The binder covers a patch of an AA1-like domain-containing protein from Xylariales, where an exposed strand is flanked by loops bearing both hydrophobic and charged side chains. A 77-residue minibinder pairs its third strand with this target strand and lays its first helix alongside. All structures and outcomes here are computed, and no binding has been tested experimentally.

Target sequence: MFFKLLTLAAATTAATIPRDALVPSAEYIWQVTSWQAGLSHGNPEAPITAWYAFSISAAEFGDNSSHIPAFAARCTGDADGRPLSSNLSSCSFETTGSASESIVSARVLPNDEFSQAHIAVYYVLHSDDETKTTRNFTVTIVEDWARERPPHNFTVKPDEVEI

Starting binder: MKKGIKLKFLKPVEAKDFEEVMEKALELAKKKYILSEEEVKEIAKKEGIEVENFSNGSSINYFYDSEEKKLYVEIPL

In silico complex, binder last:
């Protein structure tokens, strides 16, 4: 009968190994797709304006006590002035069946770095249930005024804010 | 389909210099209305600017890629 000497390489330090690449828990994130933005003017003497167009969406998230429905919207707008900025512009829902009173809107925030777009996106969720609660989510998208690399798609992580 | 030119700045453009470099591109765009395409290309080469043919331009557009530090300008014909 042969005995193999098995050296047991027990990793007694397995609990101490850094795990920087651990898969995170599911998080509430928004998808930005078909990002387009730019700075333009019709002739050399006209003031520079900015424009943007993108789709933004979220998958259904949460459980029975904190459910967030899916949404998909198209956001377009323009900005002017120094610094470049805009008022709120309502986004158009791209799908039917969203909560009827919920709103997605966007605006260009003023900022000192002329080369970058700072676009705030707001999602106001009105619950349809008997509580009639309102939840507010916001993110600021920071992207270059660029369209040289379409399609430009990315994710953003909104914050829930209290009012 | 409309024709135009695209300017690509060969030297890196820092974000703080973006507006100044935009003004240089605008001056070249103004010369496009007076000079031949070849004359504009020669001036751009002296300024370290690559010129490409571009179609479907309708306005002057400025694009900055901060990752590559590259400025692009589309100028319609």
């Amino acid at each position: 009968m042969f005995f193999k000497l098995l050296t047991l390489a027990a990793a007694t330090t397995a609990a101490t190994i850094p795990r920087d690449a651990l898969v995170p828990s599911a998080e509430y994130i928004w998808q930005v797709t078909s990002w387009q933005a730019g700075l333009s003017h019709g002739n050399p003497e006209a003031p520079i304006t900015a424009w943007y167009a993108f789709s933004i969406s979220a998958a259904e998230f949460g459980d029975n006590s904190s459910h967030i429905p899916a949404f998909a919207a198209r956001c377009t707008g323009d900005a002017d002035g120094r610094p470049l900025s805009s008022n709120l512009s309502s986004c158009s829902f791209e799908t039917t069946g969203s909560a009827s009173e919920s709103i997605v809107s966007a605006r260009v925030l003023p900022n000192d770095e002329f080369s970058q777009a700072h676009i705030a996106v707001y999602y106001v969720l009105h619950s349809d249930d008997e509580t009639k609660t309102t939840r507010n989510f916001t993110v600021t998208i920071v992207e270059d005024w660029a369209r040289e690399r379409p399609p430009h798609n990315f994710t953003v992580k909104p914050d829930e804010v209290e009012i | 389909m409309k024709k135009g030119i695209k300017l690509k700045f060969l030297k890196p453009v820092e974000a703080k210099d973006f507006e100044e470099v935009m003004e240089k591109a605008l001056e070249l765009a103004k010369k496009k209305y007076i000079l031949s395409e070849e004359e504009v290309k020669e001036i751009a080469k002296k300024e370290g600017i690559e010129v490409e043919n571009f179609s479907n331009g309708s306005s002057i557009n400025y694009f900055y890629d901060s990752e590559e530090k590259k400025l692009y300008v589309e100028i319609p014909l």

Substitutions are always in the binder, and each candidate is made from and compared with the running best, initially the starting design.

## Candidate 1

The first substitution is glutamate 19 to aspartate. Glu19, in the first helix, forms a salt bridge with the target's Arg82 and rests against its Phe114. The candidate scores below the starting design and cannot be placed reliably on the target. Aspartate keeps the charge but is one carbon shorter, so reach may matter.

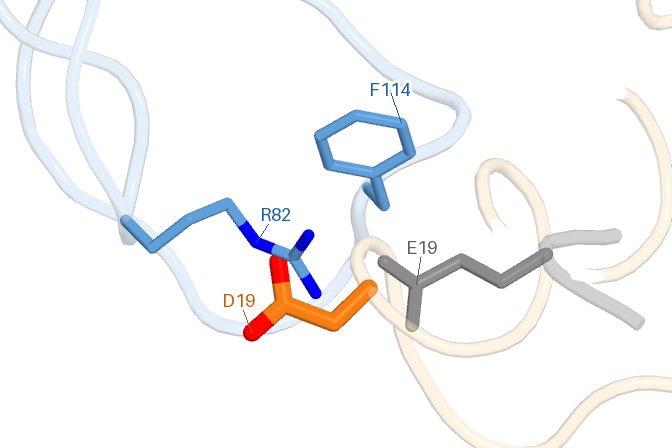
Glutamate 19 to aspartate, overlaid on the earlier pose, with the old side chain gray, the new one orange and target Arg82 and Phe114 blue. Throughout, dashed lines are the polar contacts of just the one model drawn; the text counts only contacts that most of the models share.

## Candidate 2

Next comes glutamate 74 to lysine, in the fourth strand. Glu74 pairs with the target's Arg147 but also lies near the like-charged Glu148. This is a poorer predicted binder, with an uncertain pose. Losing the attraction to arginine probably costs more than relieving the repulsion gains.

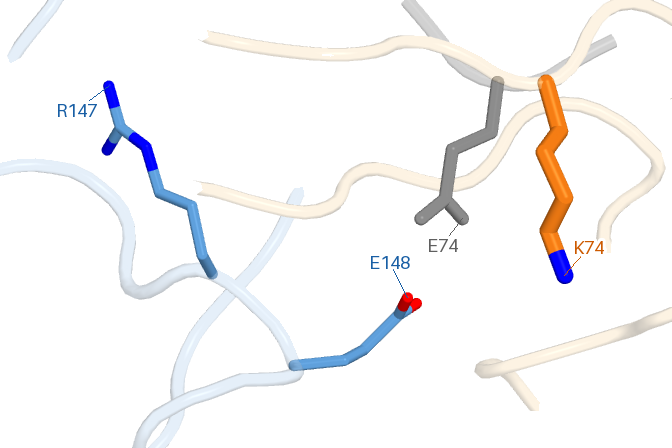
Glutamate 74 to lysine, with target Arg147 and Glu148.

## Candidate 3

Phenylalanine 18 to leucine comes with aspartate 65 to valine and tyrosine 72 to glutamate. Phe18 touches the target's Leu39, Phe114 and Ser115, Asp65 bridges to its Arg149 near Asp144, and Tyr72 leans on its Glu148. The combination scores below the running best and has no dependable placement. A removed salt bridge or an acid beside Glu148 could contribute, but neither is isolated.

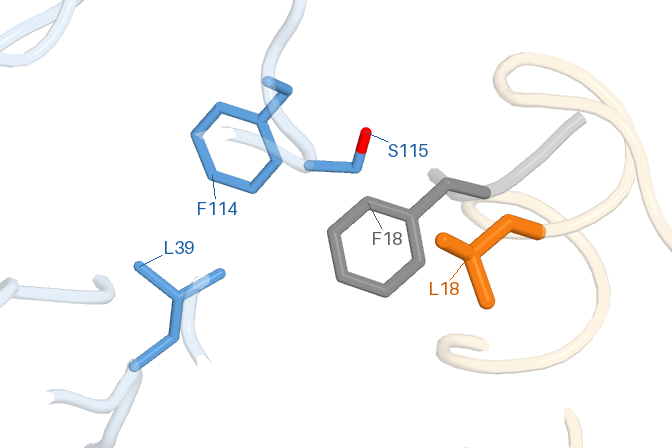
Phenylalanine 18 to leucine, overlaid on the earlier pose, with target Leu39, Phe114 and Ser115.

## Candidate 4

Here the substitution is tyrosine 62 to methionine. Tyr62, in the third strand, pairs backbones with the target's Leu39, lies against Leu39, His41 and Ile48, and hydrogen-bonds to His41. A poorer predicted binder results, its position unresolved. Flexible methionine presumably cannot replace the flat ring and its hydroxyl.

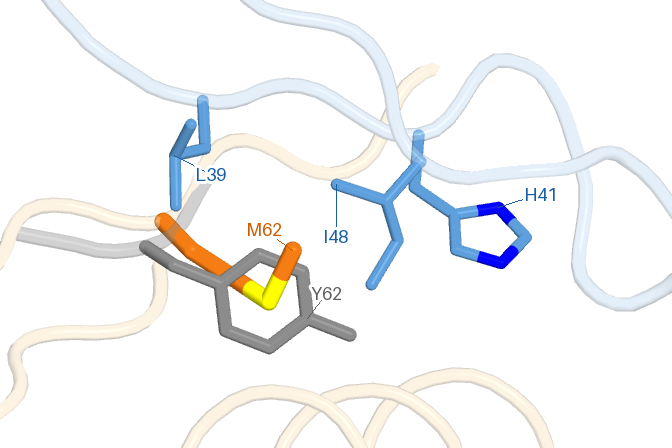
Tyrosine 62 to methionine, with target Leu39, His41 and Ile48.

## Candidate 5

This candidate combines glutamate 20 to lysine with tyrosine 72 to isoleucine. Helical Glu20 has no regular target partner, while Tyr72 meets the target's Glu148. It scores far above the starting design and becomes the running best.

Neither new residue keeps a target contact, but their surroundings change. The binder's Ile60 and Asn61 gain hydrogen bonds to target Ser40, Met22 trades target Ile48 for Leu39, and Lys6 loses its salt bridge to Glu148. Removing the bulky tyrosine may let the strands settle together, though either substitution could be responsible.

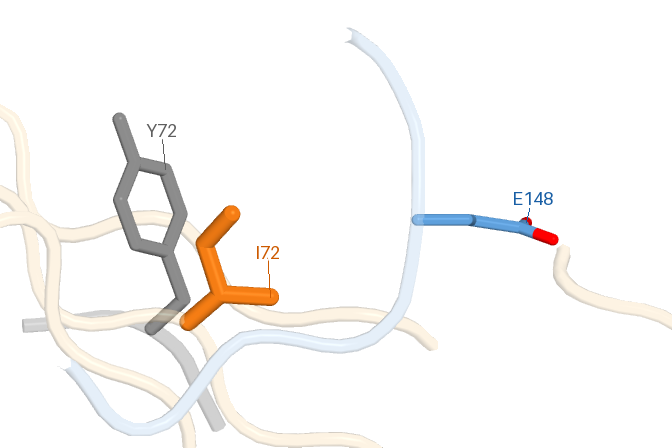
Tyrosine 72 to isoleucine, with target Glu148.

## Candidate 6

The substitutions are glutamate 47 to tyrosine, serine 58 to glutamate and phenylalanine 63 to tyrosine. Glu47 makes no lasting contact, and Ser58 grazes the target's Gly42. Phe63, in the third strand, now nestles among the target's Ala37, Gly38, Trp51, Trp145, Ala146 and Arg147.

The candidate falls far below the running best. Tyr63 hydrogen-bonds to Arg147 but leaves both tryptophans, and the bonds to target Ser40 disappear. The other sites keep their minimal contact, which makes the added hydroxyl a suspect.

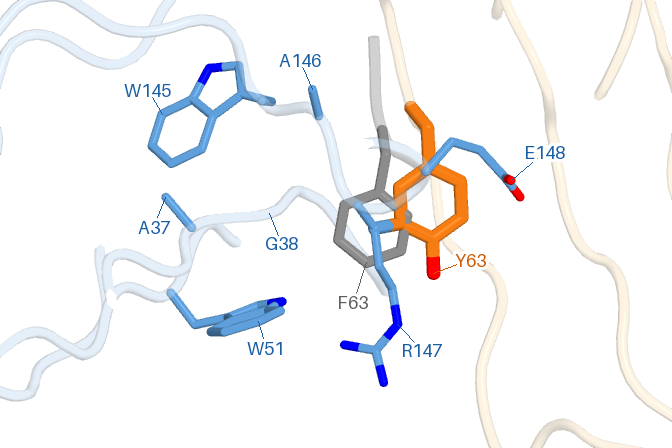
Phenylalanine 63 to tyrosine, with target residues including Trp51, Trp145 and Arg147.

## Candidate 7

Glutamate 47 to tyrosine is now tried alone, at a second-helix position that does not engage the target. It makes a poorer predicted binder. Tyr47 finds no partner either, so contacts do not explain the decline.

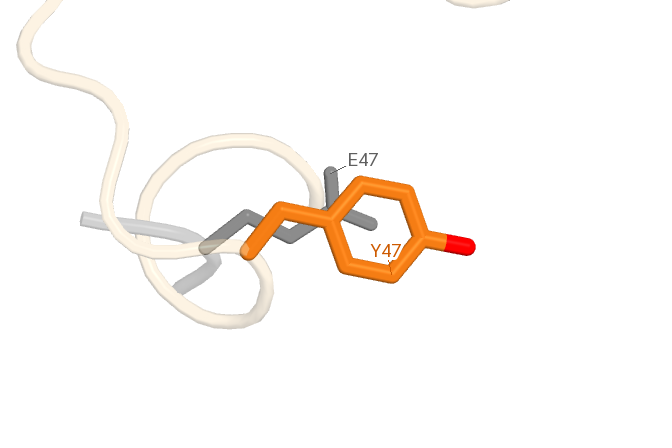
Glutamate 47 to tyrosine, with no target residue close enough to draw.

## Candidate 8

Glutamate 19 to lysine accompanies phenylalanine 63 to alanine. Glu19 rests on the target's Phe114, and Phe63 occupies the pocket by its tryptophans. The pair scores far below the running best. Lys19 loses contact, Ala63 only brushes target Trp145, and the bonds to target Ser40 go, although binder Asn61 reaches Arg147. An emptied pocket and a reversed charge are both plausible causes.

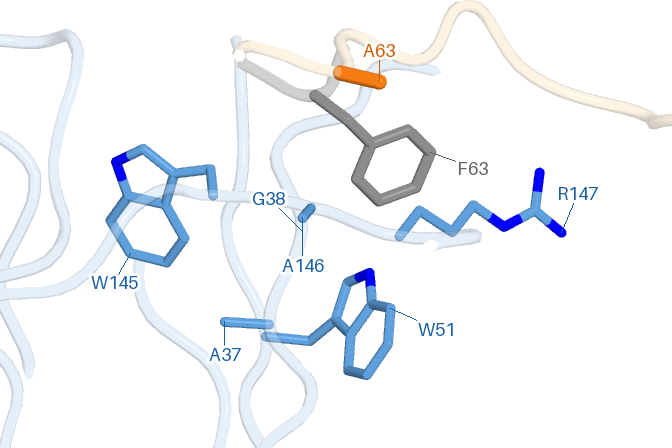
Phenylalanine 63 to alanine, with target residues including Trp51 and Trp145.

## Candidate 9

Tyrosine 62 to serine, phenylalanine 63 to methionine and glutamate 74 to tyrosine arrive together. The originals respectively cover the target's Leu39 and His41, fill the pocket and pair with its Arg147. This is a much poorer predicted binder, without a trustworthy pose. Removing both rings and the salt bridge probably leaves too little to hold the strand.

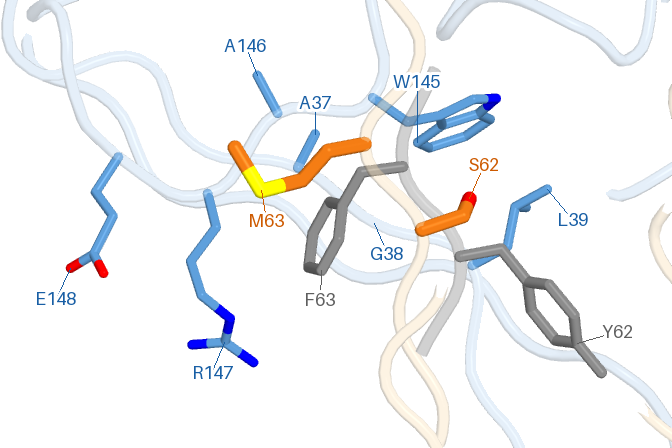
Phenylalanine 63 to methionine and tyrosine 62 to serine, overlaid on the earlier pose, with target residues including Leu39, Trp145 and Arg147.

## Candidate 10

Serine 36 to proline alters a loop residue with no persistent target contact. The candidate scores above the running best and replaces it. Pro36 also stays clear of the target. Proline restricts backbone motion and might steady the loop, but the contacts offer no explanation.

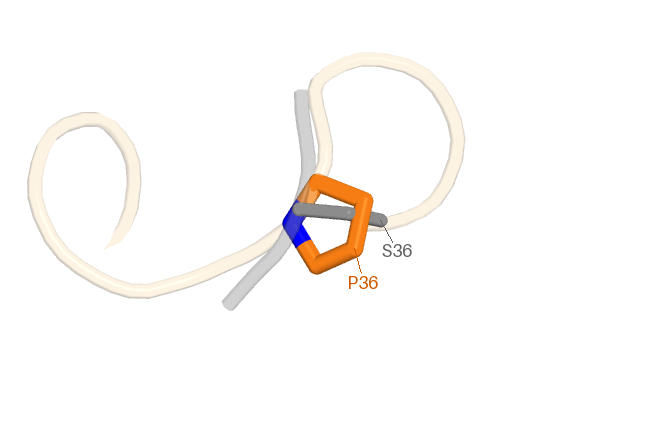
Serine 36 to proline, with no target residue within drawing range.

## Candidate 11

This one carries alanine 15 to methionine, phenylalanine 18 to leucine and glutamate 74 to arginine. Ala15 skims the target's Glu113 and Ser115, Phe18 meets its Leu39, Phe114 and Ser115, and Glu74 bridges to its Arg147.

It proves a far poorer predicted binder. Met15 reaches target Gln116, Leu18 keeps only Ser115, and Arg74 scarcely meets Glu148. Binder Lys6 regains its bridge to Glu148, but the bonds to target Ser40 vanish. Charge reversal at 74 is a likely contributor, as in candidate 2.

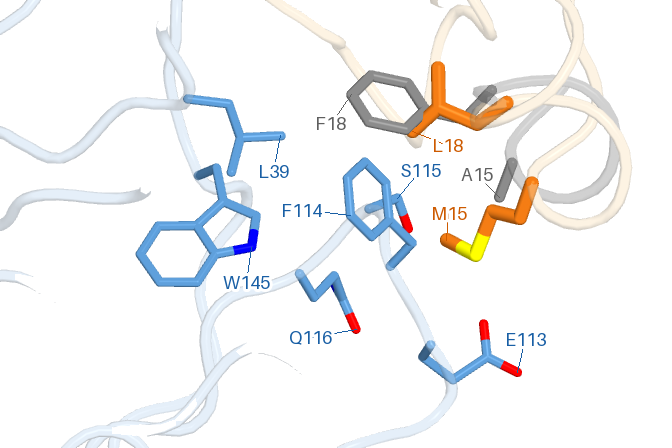
Phenylalanine 18 to leucine and alanine 15 to methionine, with target residues including Phe114, Ser115 and Gln116.

## Candidate 12

Proline 12 to aspartate joins methionine 22 to lysine and phenylalanine 63 to tyrosine. Pro12 is in a loop off the interface, helical Met22 touches the target's Leu39 and Phe114, and Phe63 fills the pocket.

The result scores far below the running best. The binder shifts, Lys22 meets target His41, Tyr63 retains only glancing contacts, and Glu19 loses target Arg82 and Phe114. Adding polar groups at two hydrophobic sites may dislodge both helix and strand.

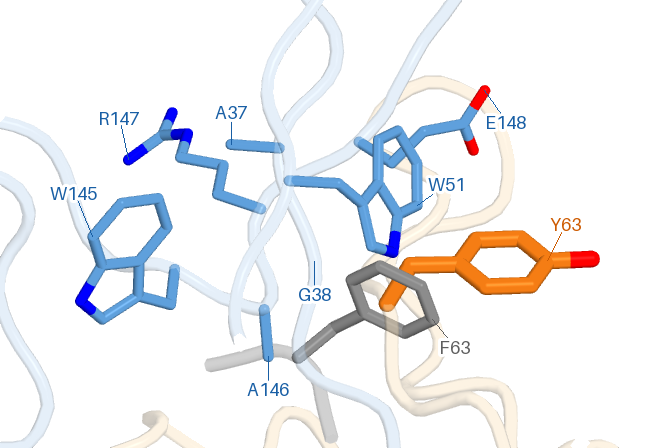
Phenylalanine 63 to tyrosine, with target residues including Ala37, Ala146 and Glu148.

## Candidate 13

The substitutions here are methionine 22 to glycine, asparagine 61 to histidine and phenylalanine 63 to tryptophan. Met22 and Phe63 make the contacts just described, while Asn61 hydrogen-bonds to the target's Ser40 and Trp51. A much poorer predicted binder emerges, with no reliable placement. Glycine may weaken the helix and the larger side chains may crowd the strand, but these effects cannot be separated.

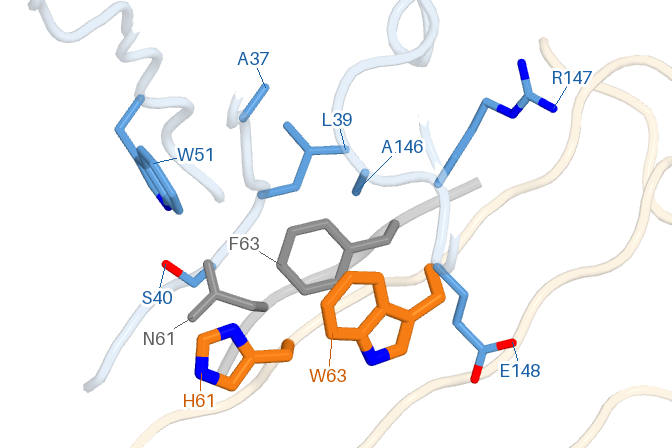
Phenylalanine 63 to tryptophan and asparagine 61 to histidine, with target residues including Ser40, Trp51 and Arg147.

## Candidate 14

Serine 55 to glutamate changes a loop position without a stable target partner. The candidate scores about level with the running best, which stays. Glu55 also makes no lasting contact, consistent with a tolerant site.

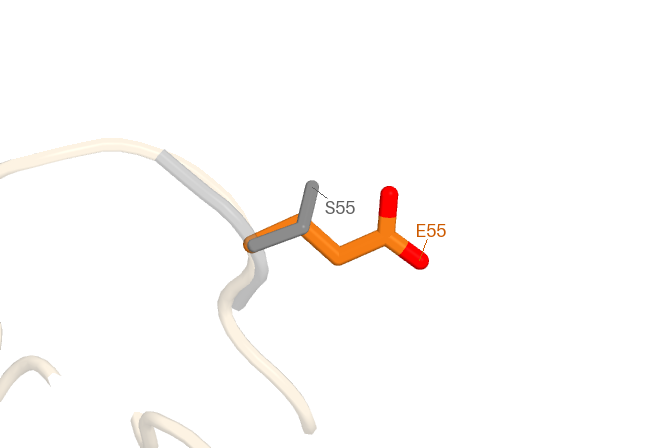
Serine 55 to glutamate, with no target residue near enough to show.

## Candidate 15

Phenylalanine 18 to leucine is combined with asparagine 53 to valine and serine 55 to glutamate. Only Phe18 engages the target, at Leu39, Phe114 and Ser115. This is a better predicted binder, and all three substitutions carry forward.

Leu18 touches just Ser115, the other two remain off the interface, and binder Ile60 loses target Asn43. Valine suits strands and may stabilize the second one, though the credit cannot be assigned. Leucine's presence in candidates 3 and 11 shows why a losing combination does not condemn each member.

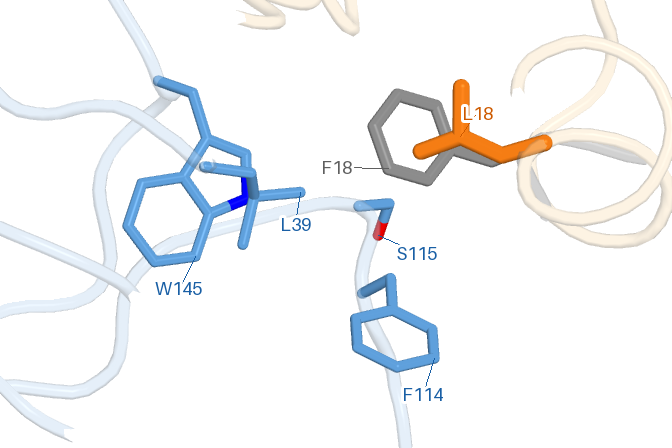
Phenylalanine 18 to leucine, with target Leu39, Phe114, Ser115 and Trp145.

## Candidate 16

Leucine 18 to valine shortens the side chain lying against the target's Ser115. It scores far below the running best. Val18 still touches Ser115, but binder Ile60, Asn61 and Phe63 lose links to target Ser40, Trp51 and Ala37, respectively. Short, branched valine suits helices less well and may disturb how the whole binder sits.

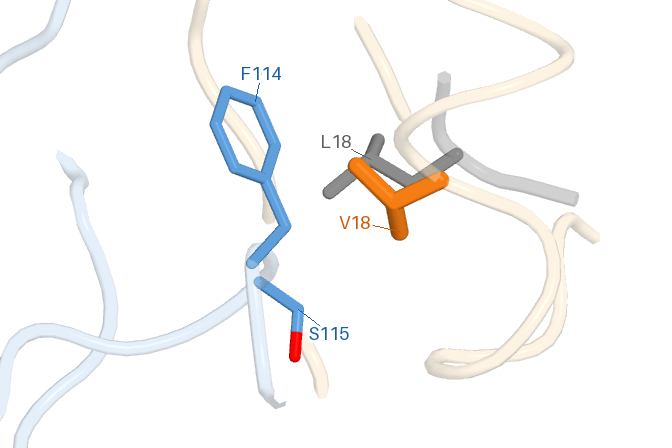
Leucine 18 to valine, with target Phe114 and Ser115.

## Candidate 17

Phenylalanine 63 to tyrosine now appears alone, adding a hydroxyl to the ring in the pocket. The candidate is a far poorer predicted binder. Tyr63 hydrogen-bonds to target Arg147 and meets Glu148 but leaves the tryptophans, while hydrogen bonds from binder Ile60, Asn61 and Tyr64 break. The pocket apparently cannot accommodate the hydroxyl, and the new bond does not repay the disruption.

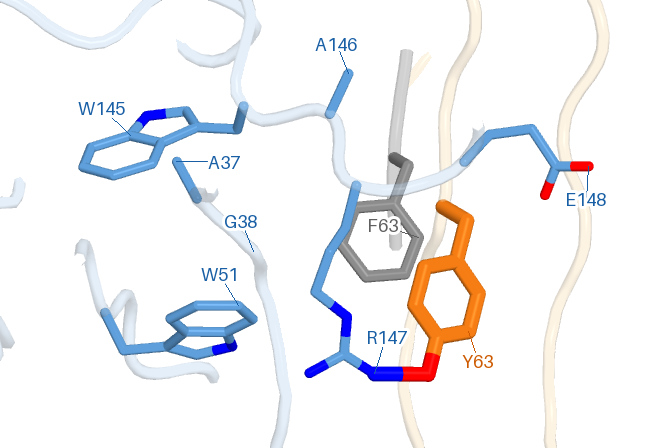
Phenylalanine 63 to tyrosine, with target residues including Trp51, Trp145, Arg147 and Glu148.

## Candidate 18

Leucine 18 to phenylalanine comes with serine 59 to lysine and tyrosine 62 to phenylalanine. Leu18 touches the target's Ser115, Ser59 brushes its Ser40 through Gly42, and Tyr62 meets its Leu39, His41 and Ile48.

Together they score far below the running best. Phe18 recovers Leu39 and Phe114, and Lys59 leans on Ser40, whose bond to binder Ile60 breaks. Phe62 keeps the backbone pairing but loses Ile48 and the hydrogen bond to His41. That missing hydroxyl may matter, though it is not tested alone.

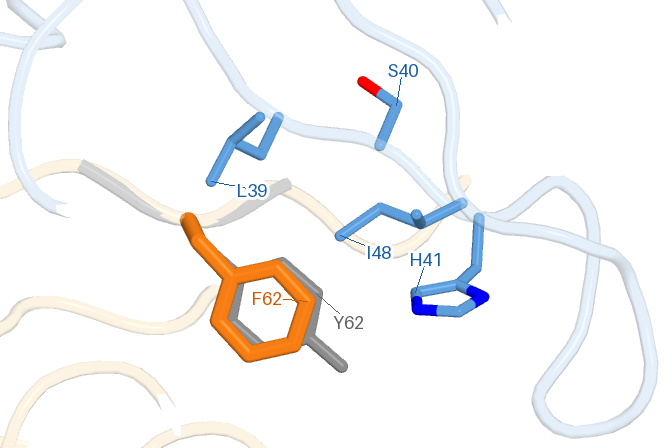
Tyrosine 62 to phenylalanine, with target Leu39, Ser40, His41 and Ile48.

## What the target wants

Candidate 15 is the overall best, scoring far above the start with a confidently predicted interface. It carries Leu18, Lys20, Pro36, Val53, Glu55 and Ile72.

Final binder: MKKGIKLKFLKPVEAKDLEKVMEKALELAKKKYILPEEEVKEIAKKEGIEVEVFENGSSINYFYDSEEKKLIVEIPL

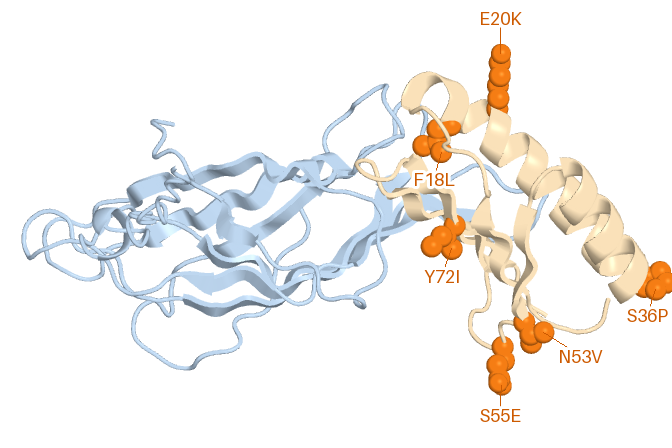
The final complex, with the target pale blue, the binder pale orange and side chains that differ from the start as orange spheres.

The predictions favor a binder strand, Ile60 through Tyr64, that hydrogen-bonds to the target's Leu39, Ser40, His41 and Trp145. Position 62 appears to need tyrosine beside His41, and position 63 an unadorned phenyl ring in the pocket by Trp51 and Trp145. Asn61 adds a hydrogen bond to Trp51.

On the helix, the predictions support leucine at 18 and keep hydrophobic Met22 against target Leu39. They favor glutamates at 19 and 74, facing the target's Arg82 and Arg147. Isoleucine at 72, introduced with Lys20, and proline at 36 suggest that residues outside direct contact matter too.

The substitutions to avoid, by these predictions, are tyrosine at 63 or 47, methionine at 62, valine at 18, a shorter acid at 19 and a positive charge at 74.